The surface that this nanobody (VHH) covered on its target, an Hpt domain-containing protein from Clostridium scindens, was mostly helical, with aromatic and aliphatic side chains lying among polar and positively charged ones.

Target sequence: MSVQEFYESIGVNYTDVLRRLGSEKFIEKYLKKMLDDGNYDILRQAVEKGDFPEAFRASHTLKGICLNLGLSTLSESSSMLTEELRDDPDGKKVRELFAKVEDDYKNITEGIRNILL

Starting binder: EVQLVESGGGLVQPGGSLRLSCAASGFTSSLNYMAWFRQAPGKEREFVAESFWGFAPDYGASVVGRFTMSRDDSKNTVYLQMNSLRAEDTAVYYCAANGRKGIGVNLDYWGQGTLVTVSS

Backbone model:
């Protein structure tokens, strides 16, 4: 699967991503780094423990990474989770929003692995 | 007005340490990609380190394991901690950033540089 086909599969215009990030080589490098990025695992563990300040920090970082890479599905779900975590989070709502982040993260990382193959 | 200002350069003995800072001002959006380069007399500019927001930094082969790049988003500043300095690290160190044109290797803005001299 090409980098362009990956972005089209998540509803994103690759020409816009390429213009913003400068080169396909740069895009491929940082998509690969998403596979080894620790922020998702930090977020998952923090939500399990009920450590909402830590969950906020990890979710905020994941959101920012996704915005920069044009990973719109995951940026949207992580943004919703980040806002719930920001002030007086409800644990039930946090777990519901995290489930959406988890689904999007799995789809994104599977798509990135298919580029590399 | 967009400005990048490096500081922290100076004279240090081999094996010593220095910490460089690069303060950014005048940017209307977050600086998501910043990098350090260096230029020794008579040589081409050499990549030192890069930081893409949210990711661990990457380093040039000549400095990996000795230099550490970090960010302070609240001050809009990046740092380069330089340890185990060698004579070959003598150079002018430049900080660079993207402007509004894009992110990544399209570096539109450069500081004036800070001189690091490693000599006994």
């Amino acid at each position: 699967m090409s980098v362009q086909e990956f972005y089209e599969s998540i509803g994103v215009n690759y020409t816009d991503v390429l213009r913003r990030l400068g080169s396909e080589k740069f895009i491929e490098k940082y998509l690969k780094k998403m596979l080894d990025d620790g922020n998702y695992d930090i977020l998952r563990q923090a939500v399990e423990k009920g450590d909402f300040p830590e969950a906020f920090r990890a979710s905020h970082t994941l959101k920012g990474i996704c915005l920069n890479l044009g990973l719109s599905t995951l940026s949207e779900s992580s943004s919703m989770l980040t806002e719930e975590l920001r002030d007086d989070p409800d644990g039930k709502k946090v777990r519901e929003l995290f489930a959406k982040v988890e689904d999007d993260y799995k789809n994104i990382t599977e798509g990135i692995r298919n580029i590399l193959l | 007005e967009v400005q990048l200002v490096e500081s922290g350069g100076g004279l240090v003995q081999p094996g010593g340490s220095l910490r460089l800072s690069c303060a950014a001002s005048g940017f209307t959006s977050s600086l998501n990609y910043m990098a350090w380069f260096r230029q020794a007399p008579g040589k081409e500019r050499e990549f030192v380190a890069e930081s893409f927001w949210g990711f661990a930094p990457d380093y040039g082969a000549s400095v990996v394991g000795r230099f550490t790049m970090s960010r302070d988003d609240s001050k809009n500043t990046v740092y380069l901690q330089m340890n185990s300095l060698r004579a070959e690290d003598t150079a002018v160190y430049y900080c660079a950033a993207n402007g509004r044109k894009g992110i990544g290797v399209n570096l539109d803005y450069w500081g004036q540089g800070t001189l690091v001299t490693v000599s006994s």

Every structure and binding outcome here was computed, and nothing was measured. Numbering runs sequentially along each chain and follows no antibody scheme.

At the start, binder CDR2 laid Phe52, Trp53 and Phe55 against the helices, while its Glu50 and Asp58 paired with target lysines. CDR1 met target Phe26 and Asn68, and CDR3 reached target Arg20, Leu21 and Phe26. Each trial made one change to the parent sequence, meaning the best design so far, and was judged against it. Changes were dropped unless described as kept.

## Trial 1: Gly54 to asparagine

The predicted outcome of asparagine in place of Gly54, in CDR2, was a large loss of binding. Glycine had grazed target Asp37, Asn39, Thr61 and Ile65. Asparagine packed against Thr61, while neighbouring binder Trp53 left target His60 and Thr61 for Ile65, suggesting that the added side chain displaced it.

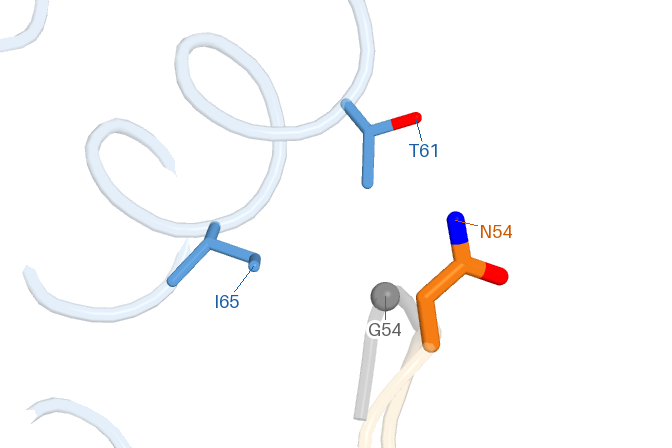
Binder Gly54 (gray) changed to asparagine (orange), with target Thr61 and Ile65 (blue). Dashes in these pictures mark polar contacts in a single prediction; the text follows the consensus of the predictions, so the two can differ.

## Trial 2: Gly54 to tyrosine

For tyrosine in place of Gly54, the model returned severely impaired binding. No reliable pose emerged, so the new contacts could not be read. An aromatic ring plausibly needed more room than glycine's close approach to the target allowed.

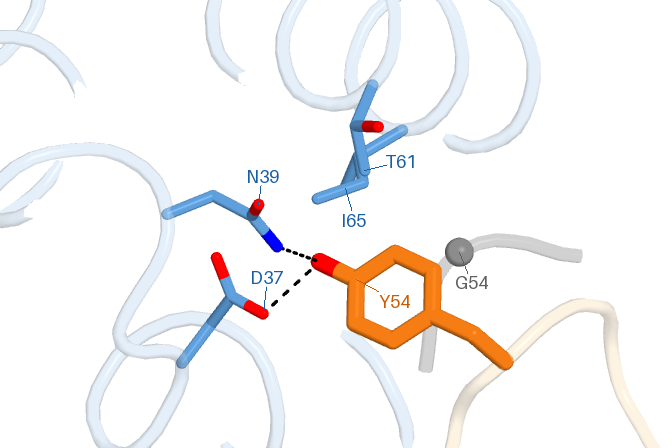
Tyrosine in place of binder Gly54, with target Asp37, Asn39, Thr61 and Ile65.

## Trial 3: Gly54 to alanine

Introduced into the parent sequence, alanine in place of Gly54 produced a predicted loss in binding. Alanine rested on target Ile65, and binder Trp53 exchanged target His60 for Asn68. CDR3 gained contacts with target Leu21 and Gly22, but apparently these could not offset the cost of fitting even a methyl group here.

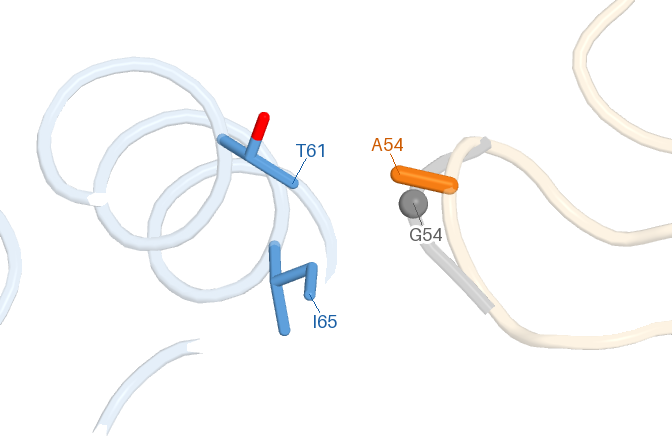
Alanine in place of binder Gly54, with target Thr61 and Ile65.

## Trial 4: Asn32 to aspartate

Aspartate in place of Asn32, in CDR1, was flagged as making little difference to predicted affinity. Asparagine had both packed against and hydrogen-bonded to target Asn68. The similarly shaped aspartate retained only the packing, which suggested that the bond was worth little.

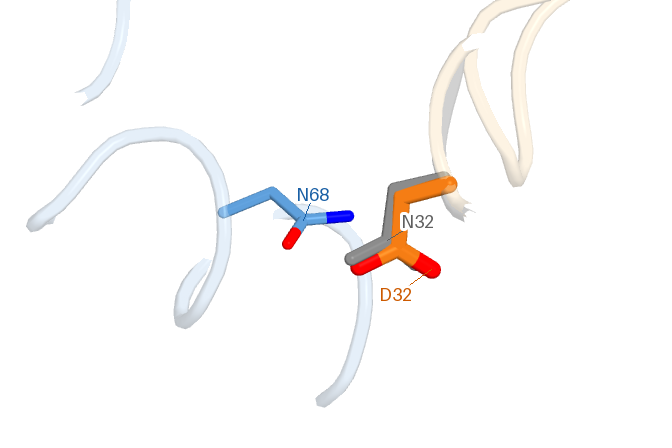
Aspartate in place of binder Asn32, with target Asn68.

## Trial 5: Asn32 to alanine

In this binder, alanine in place of Asn32 was an improvement for predicted binding, and it was kept. Alanine gave up the hydrogen bond and only brushed target Asn68. Elsewhere, binder Phe52 reached target Leu69, and binder Val105 gained packing against target Phe26 and a backbone hydrogen bond with Leu21. The smaller side chain may have let the other loops settle closer.

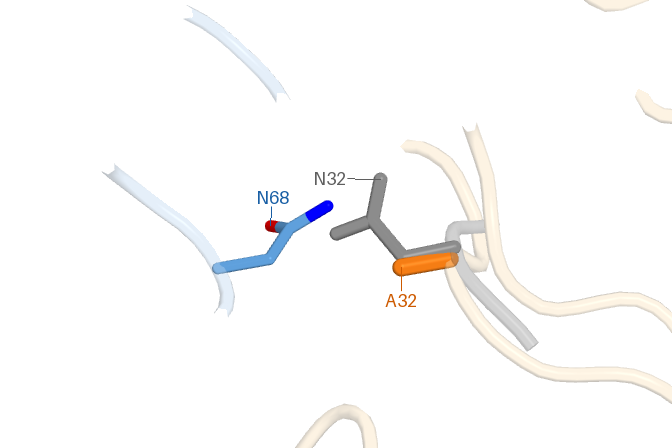
Alanine in place of binder Asn32, with target Asn68.

## Trial 6: Gly104 to proline

The computed result of proline in place of Gly104, in CDR3, was a loss of binding. Proline packed against target Phe26, but glycine's backbone hydrogen bond with target Arg20 disappeared, as did that between binder Val105 and target Leu21. Proline lacks an amide hydrogen and restricts the backbone, either of which could have disturbed this pairing.

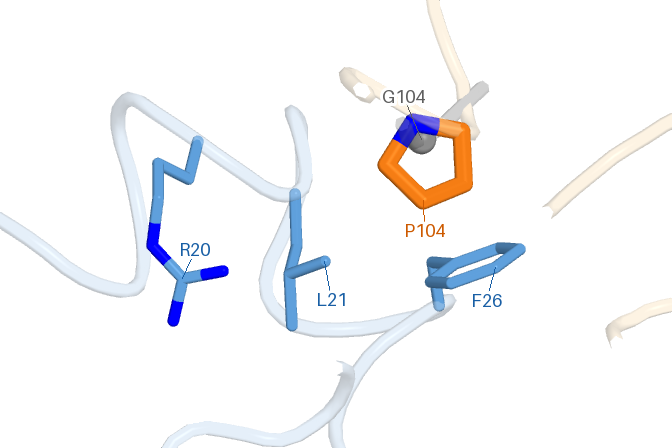
Proline in place of binder Gly104, with target Arg20, Leu21 and Phe26.

## Trial 7: Gly54 to alanine, alongside Ala32

Modelling alanine in place of Gly54, now with binder Ala32 present, gave greatly impaired binding. Alanine again met target Ile65. Despite some new contacts elsewhere, binder Trp53 lost target His60 and Thr61, and binder Phe52 lost target Leu69. The methyl group seemed to undo part of the fit gained with Ala32.

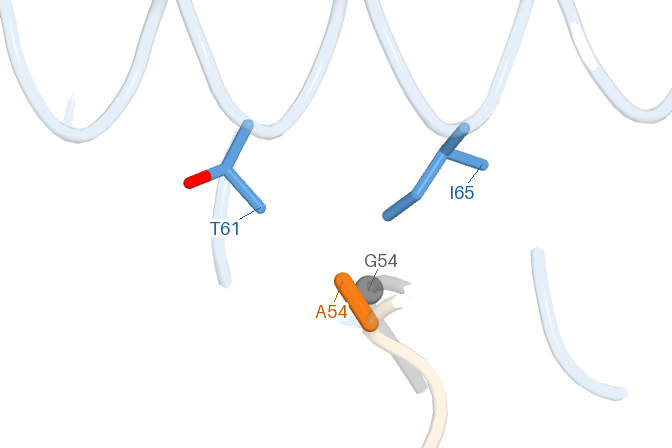
Alanine in place of binder Gly54, with target Thr61 and Ile65.

## Trial 8: Asn106 to tyrosine

Placed in the parent sequence, tyrosine in place of Asn106, in CDR3, lowered predicted binding. Asparagine had skimmed target Gly22, whereas tyrosine found no stable partner. Binder Phe55 lost target Met34 and binder Val105 lost its backbone bond to target Leu21, so the ring apparently unsettled the interface without adding to it.

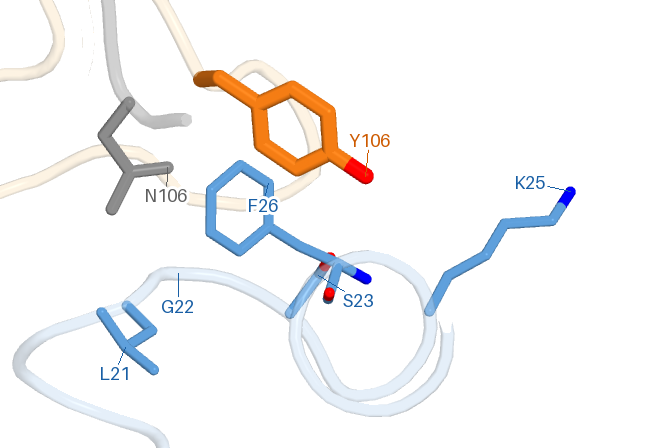
Tyrosine in place of binder Asn106, with target Leu21, Gly22, Ser23, Lys25 and Phe26.

## Trial 9: Phe52 to leucine

Leucine in place of Phe52, in CDR2, was flagged for a predicted loss of affinity. It held target Phe26 and Tyr30 but no longer reached Asn68 or Leu69, and binder Val105 again lost its backbone bond. Leucine was probably too small to span the patch that the flat ring had covered.

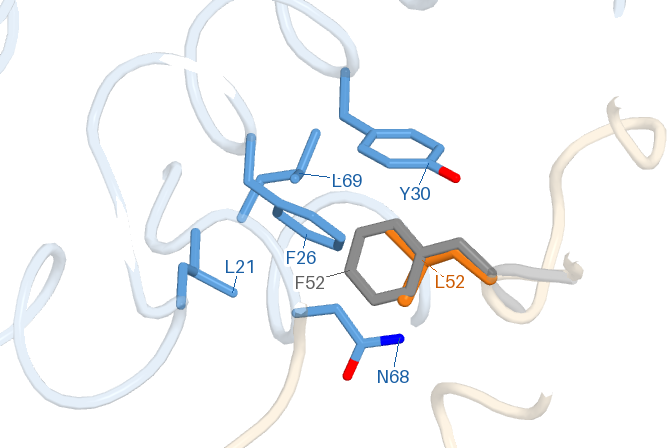
Leucine in place of binder Phe52, with target Leu21, Phe26, Tyr30, Asn68 and Leu69.

## Trial 10: Ile103 to valine

Introduced into CDR3, valine in place of Ile103 was a setback for modelled binding. Isoleucine had packed against target Arg20, Leu21 and Asn68, while valine, one carbon smaller, scarcely reached them. Side-chain length appeared to matter here.

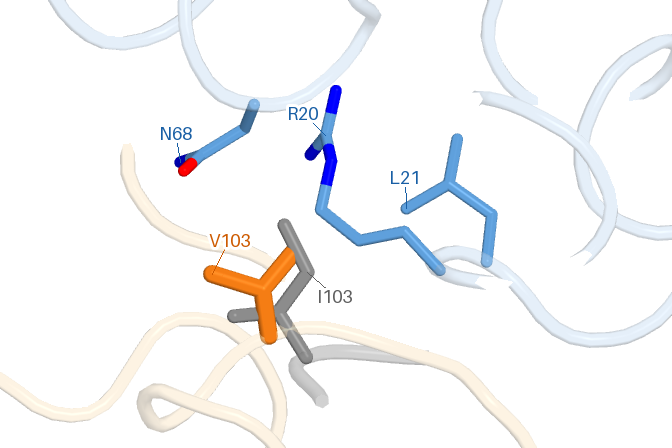
Valine in place of binder Ile103, with target Arg20, Leu21 and Asn68.

## Trial 11: Gly102 to leucine

The predicted outcome of leucine in place of Gly102, in CDR3, was weaker binding. Glycine had lightly touched target Arg20. Leucine made no lasting contact, and the backbone bond between binder Val105 and target Leu21 was lost, perhaps because the loop's shape relied on glycine's flexibility.

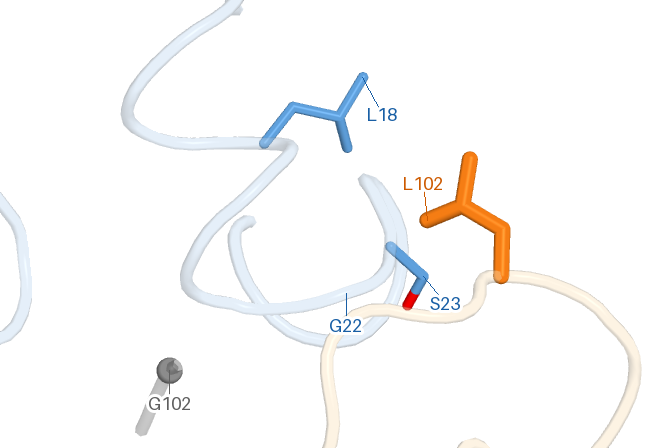
Leucine in place of binder Gly102, the old binder overlaid on the new pose, with target Leu18, Gly22 and Ser23.

## Trial 12: Tyr33 to threonine

For threonine in place of Tyr33, in CDR1, the model indicated impaired binding. Tyrosine's packing against target Phe26 dwindled to a glancing touch. Binder Glu50 gained a hydrogen bond to target Tyr30, which seemingly did not make up for the aromatic contact.

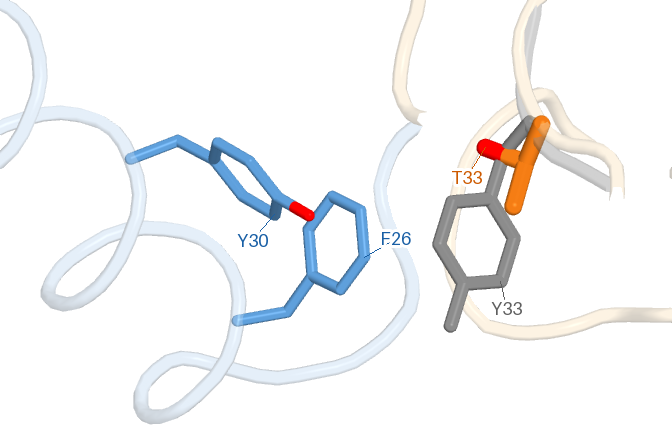
Threonine in place of binder Tyr33, with target Phe26 and Tyr30.

## Trial 13: Phe52 to tyrosine

Introduced into the parent sequence, tyrosine in place of Phe52 produced a loss in computed binding. The ring still lay against target Phe26, Tyr30 and Asn68, and a hydrogen bond formed to the Asn68 backbone, but contact with target Leu69 vanished. Accommodating the hydroxyl may have cost more than the bond repaid.

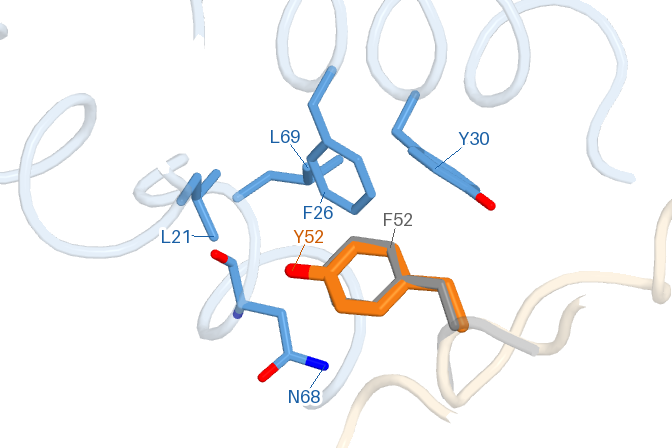
Tyrosine in place of binder Phe52, with target Leu21, Phe26, Tyr30, Asn68 and Leu69.

## Trial 14: Val105 to tryptophan

Tryptophan in place of Val105, in CDR3, was flagged for a predicted affinity gain, and it was kept. Valine had contacted target Gly22 and Phe26 and bonded to the Leu21 backbone. Tryptophan gave up that bond and spread across target Lys25, Phe26 and Lys29, probably because a broad indole suits both an aromatic neighbour and the long stems of lysines. Binder Ala56 also gained a backbone hydrogen bond to target Lys33, and binder Ile103 reached target Phe26.

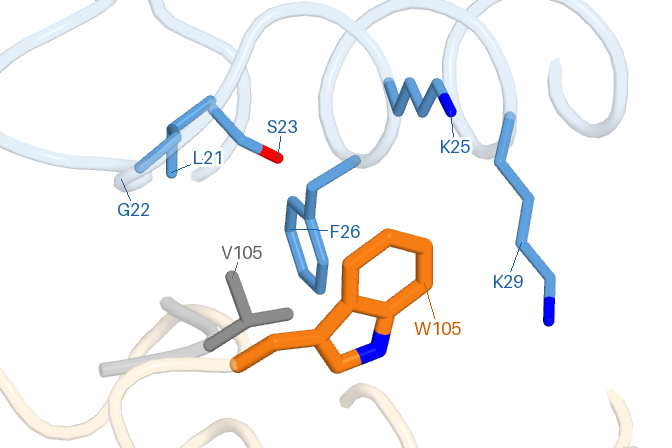
Tryptophan in place of binder Val105, with target Leu21, Gly22, Ser23, Lys25, Phe26 and Lys29.

## Trial 15: Asp58 to glycine

In this binder, glycine in place of Asp58, in CDR2, was a setback for predicted binding. The salt bridges to target Lys29 and Lys33 went unreplaced, and binder Ala56 lost its bond to Lys33. An acid lying between two lysines was likely a useful charge match.

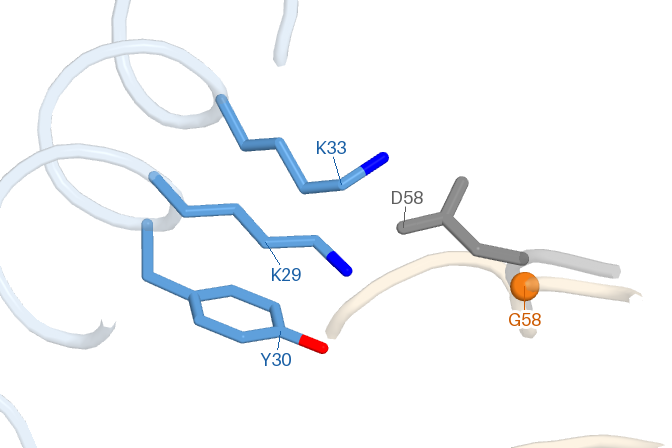
Glycine in place of binder Asp58, with target Lys29, Tyr30 and Lys33.

## Trial 16: Glu50 to glycine

The computed outcome of glycine in place of Glu50, in CDR2, was a large loss of binding. The salt bridge with target Lys29 disappeared, along with the bond from binder Ala56 to target Lys33. Lost charge pairing probably contributed, though the contacts did not explain why this cost more than removing binder Asp58.

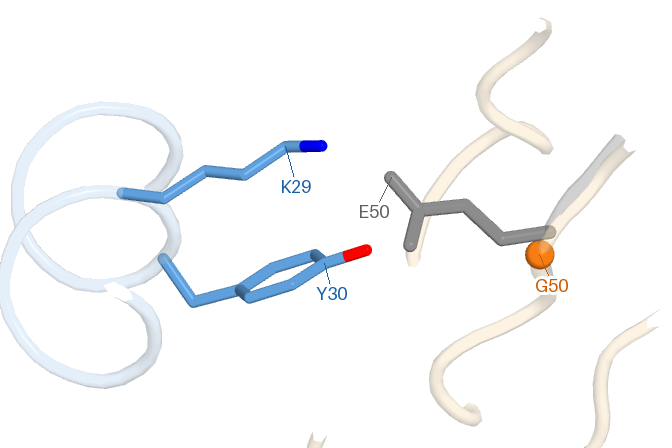
Glycine in place of binder Glu50, with target Lys29 and Tyr30.

## Trial 17: Ile103 to methionine

With methionine in place of Ile103, modelled binding was essentially unaltered, and isoleucine stayed. Methionine retained target Leu21 and Asn68 and traded Phe26 for packing and a backbone hydrogen bond with Arg20, while binder Ala56 lost its bond to target Lys33. The gains and losses appeared to cancel.

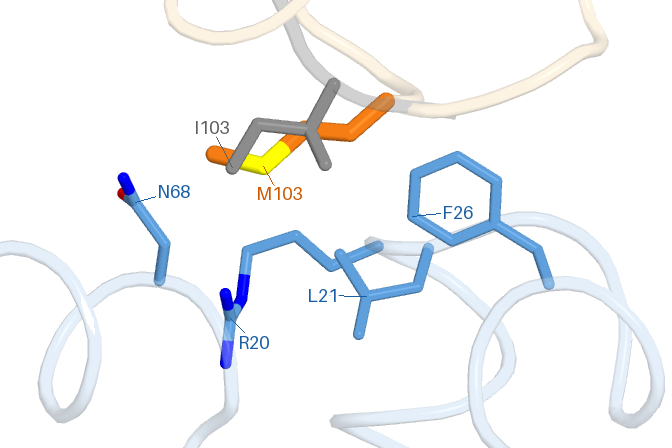
Methionine in place of binder Ile103, with target Arg20, Leu21, Phe26 and Asn68.

## Trial 18: Phe55 to isoleucine

In the parent sequence, isoleucine in place of Phe55, in CDR2, produced a drop in predicted binding. It preserved packing against target Tyr30, Lys33 and Ile65 but missed Leu69, and binder Ala56 lost its hydrogen bond. The branched side chain presumably lacked the ring's reach.

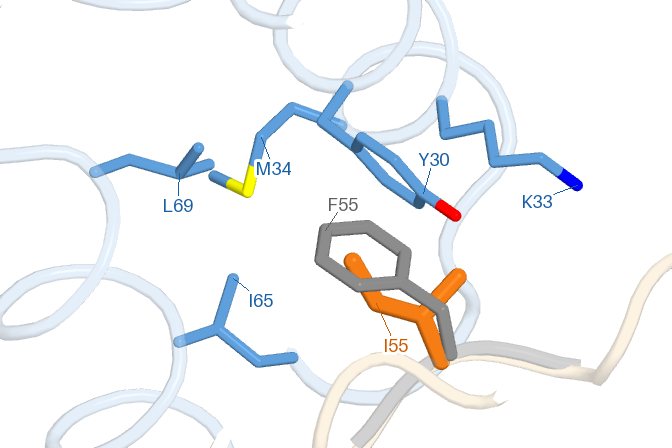
Isoleucine in place of binder Phe55, with target Tyr30, Lys33, Met34, Ile65 and Leu69.

## Trial 19: Phe52 to tryptophan

Tryptophan in place of Phe52 was flagged for a large loss of predicted affinity. It kept all of phenylalanine's partners and added target Leu21, while binder Ile103 lost target Asn68. Crowding was a possible cause, but the contacts alone did not account for so large a drop.

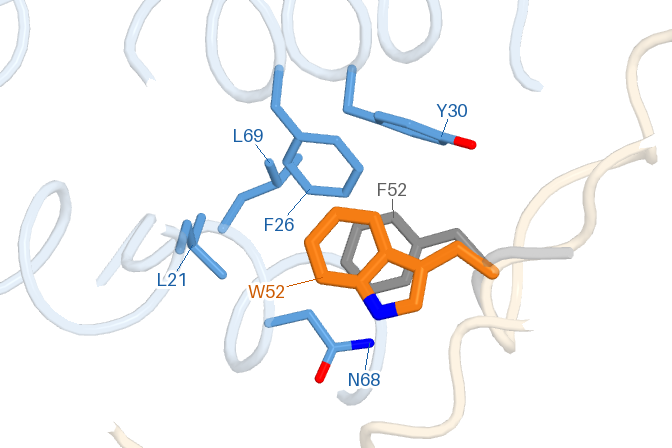
Tryptophan in place of binder Phe52, with target Leu21, Phe26, Tyr30, Asn68 and Leu69.

## The final design and what the target favored

The best design carried alanine in place of Asn32 and tryptophan in place of Val105. It was predicted to bind better than the starting nanobody, with a confidently modelled interface.

Final binder: EVQLVESGGGLVQPGGSLRLSCAASGFTSSLAYMAWFRQAPGKEREFVAESFWGFAPDYGASVVGRFTMSRDDSKNTVYLQMNSLRAEDTAVYYCAANGRKGIGWNLDYWGQGTLVTVSS

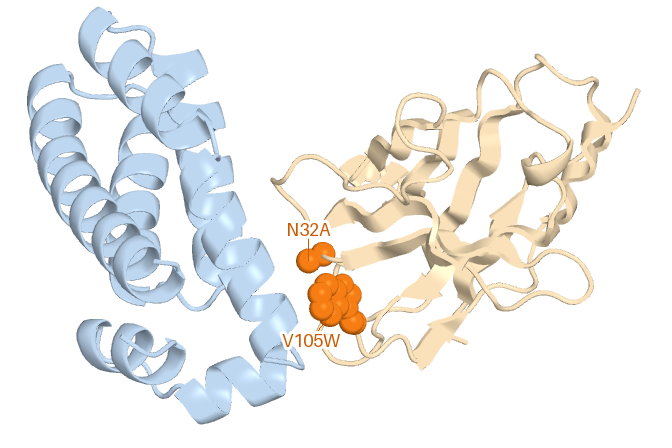
The final complex, with the target pale blue, the binder pale orange and the side chains of binder Ala32 and Trp105 as orange spheres.

The predictions favored an aromatic core over target Phe26, Tyr30, Ile65 and Leu69, supplied by binder Tyr33, Phe52 and Phe55. Binder position 52 preferred phenylalanine to smaller, larger or more polar replacements. Binder Trp53 covered target His60, Thr61 and Gly64, although it was never varied. Beside this core, the acids at binder positions 50 and 58 complemented target Lys29 and Lys33, with Glu50 the costlier to remove.

Elsewhere on the binder, the predictions favored a small alanine at 32, a broad tryptophan at 105 and a hydrophobic side chain with the reach of isoleucine or methionine at 103. They argued against every side chain tried at Gly54, and against leucine at 102, proline at 104 and tyrosine at 106. They also gave little reason to chase a single hydrogen bond at the expense of fit, since both retained changes gave one up while packing grew elsewhere.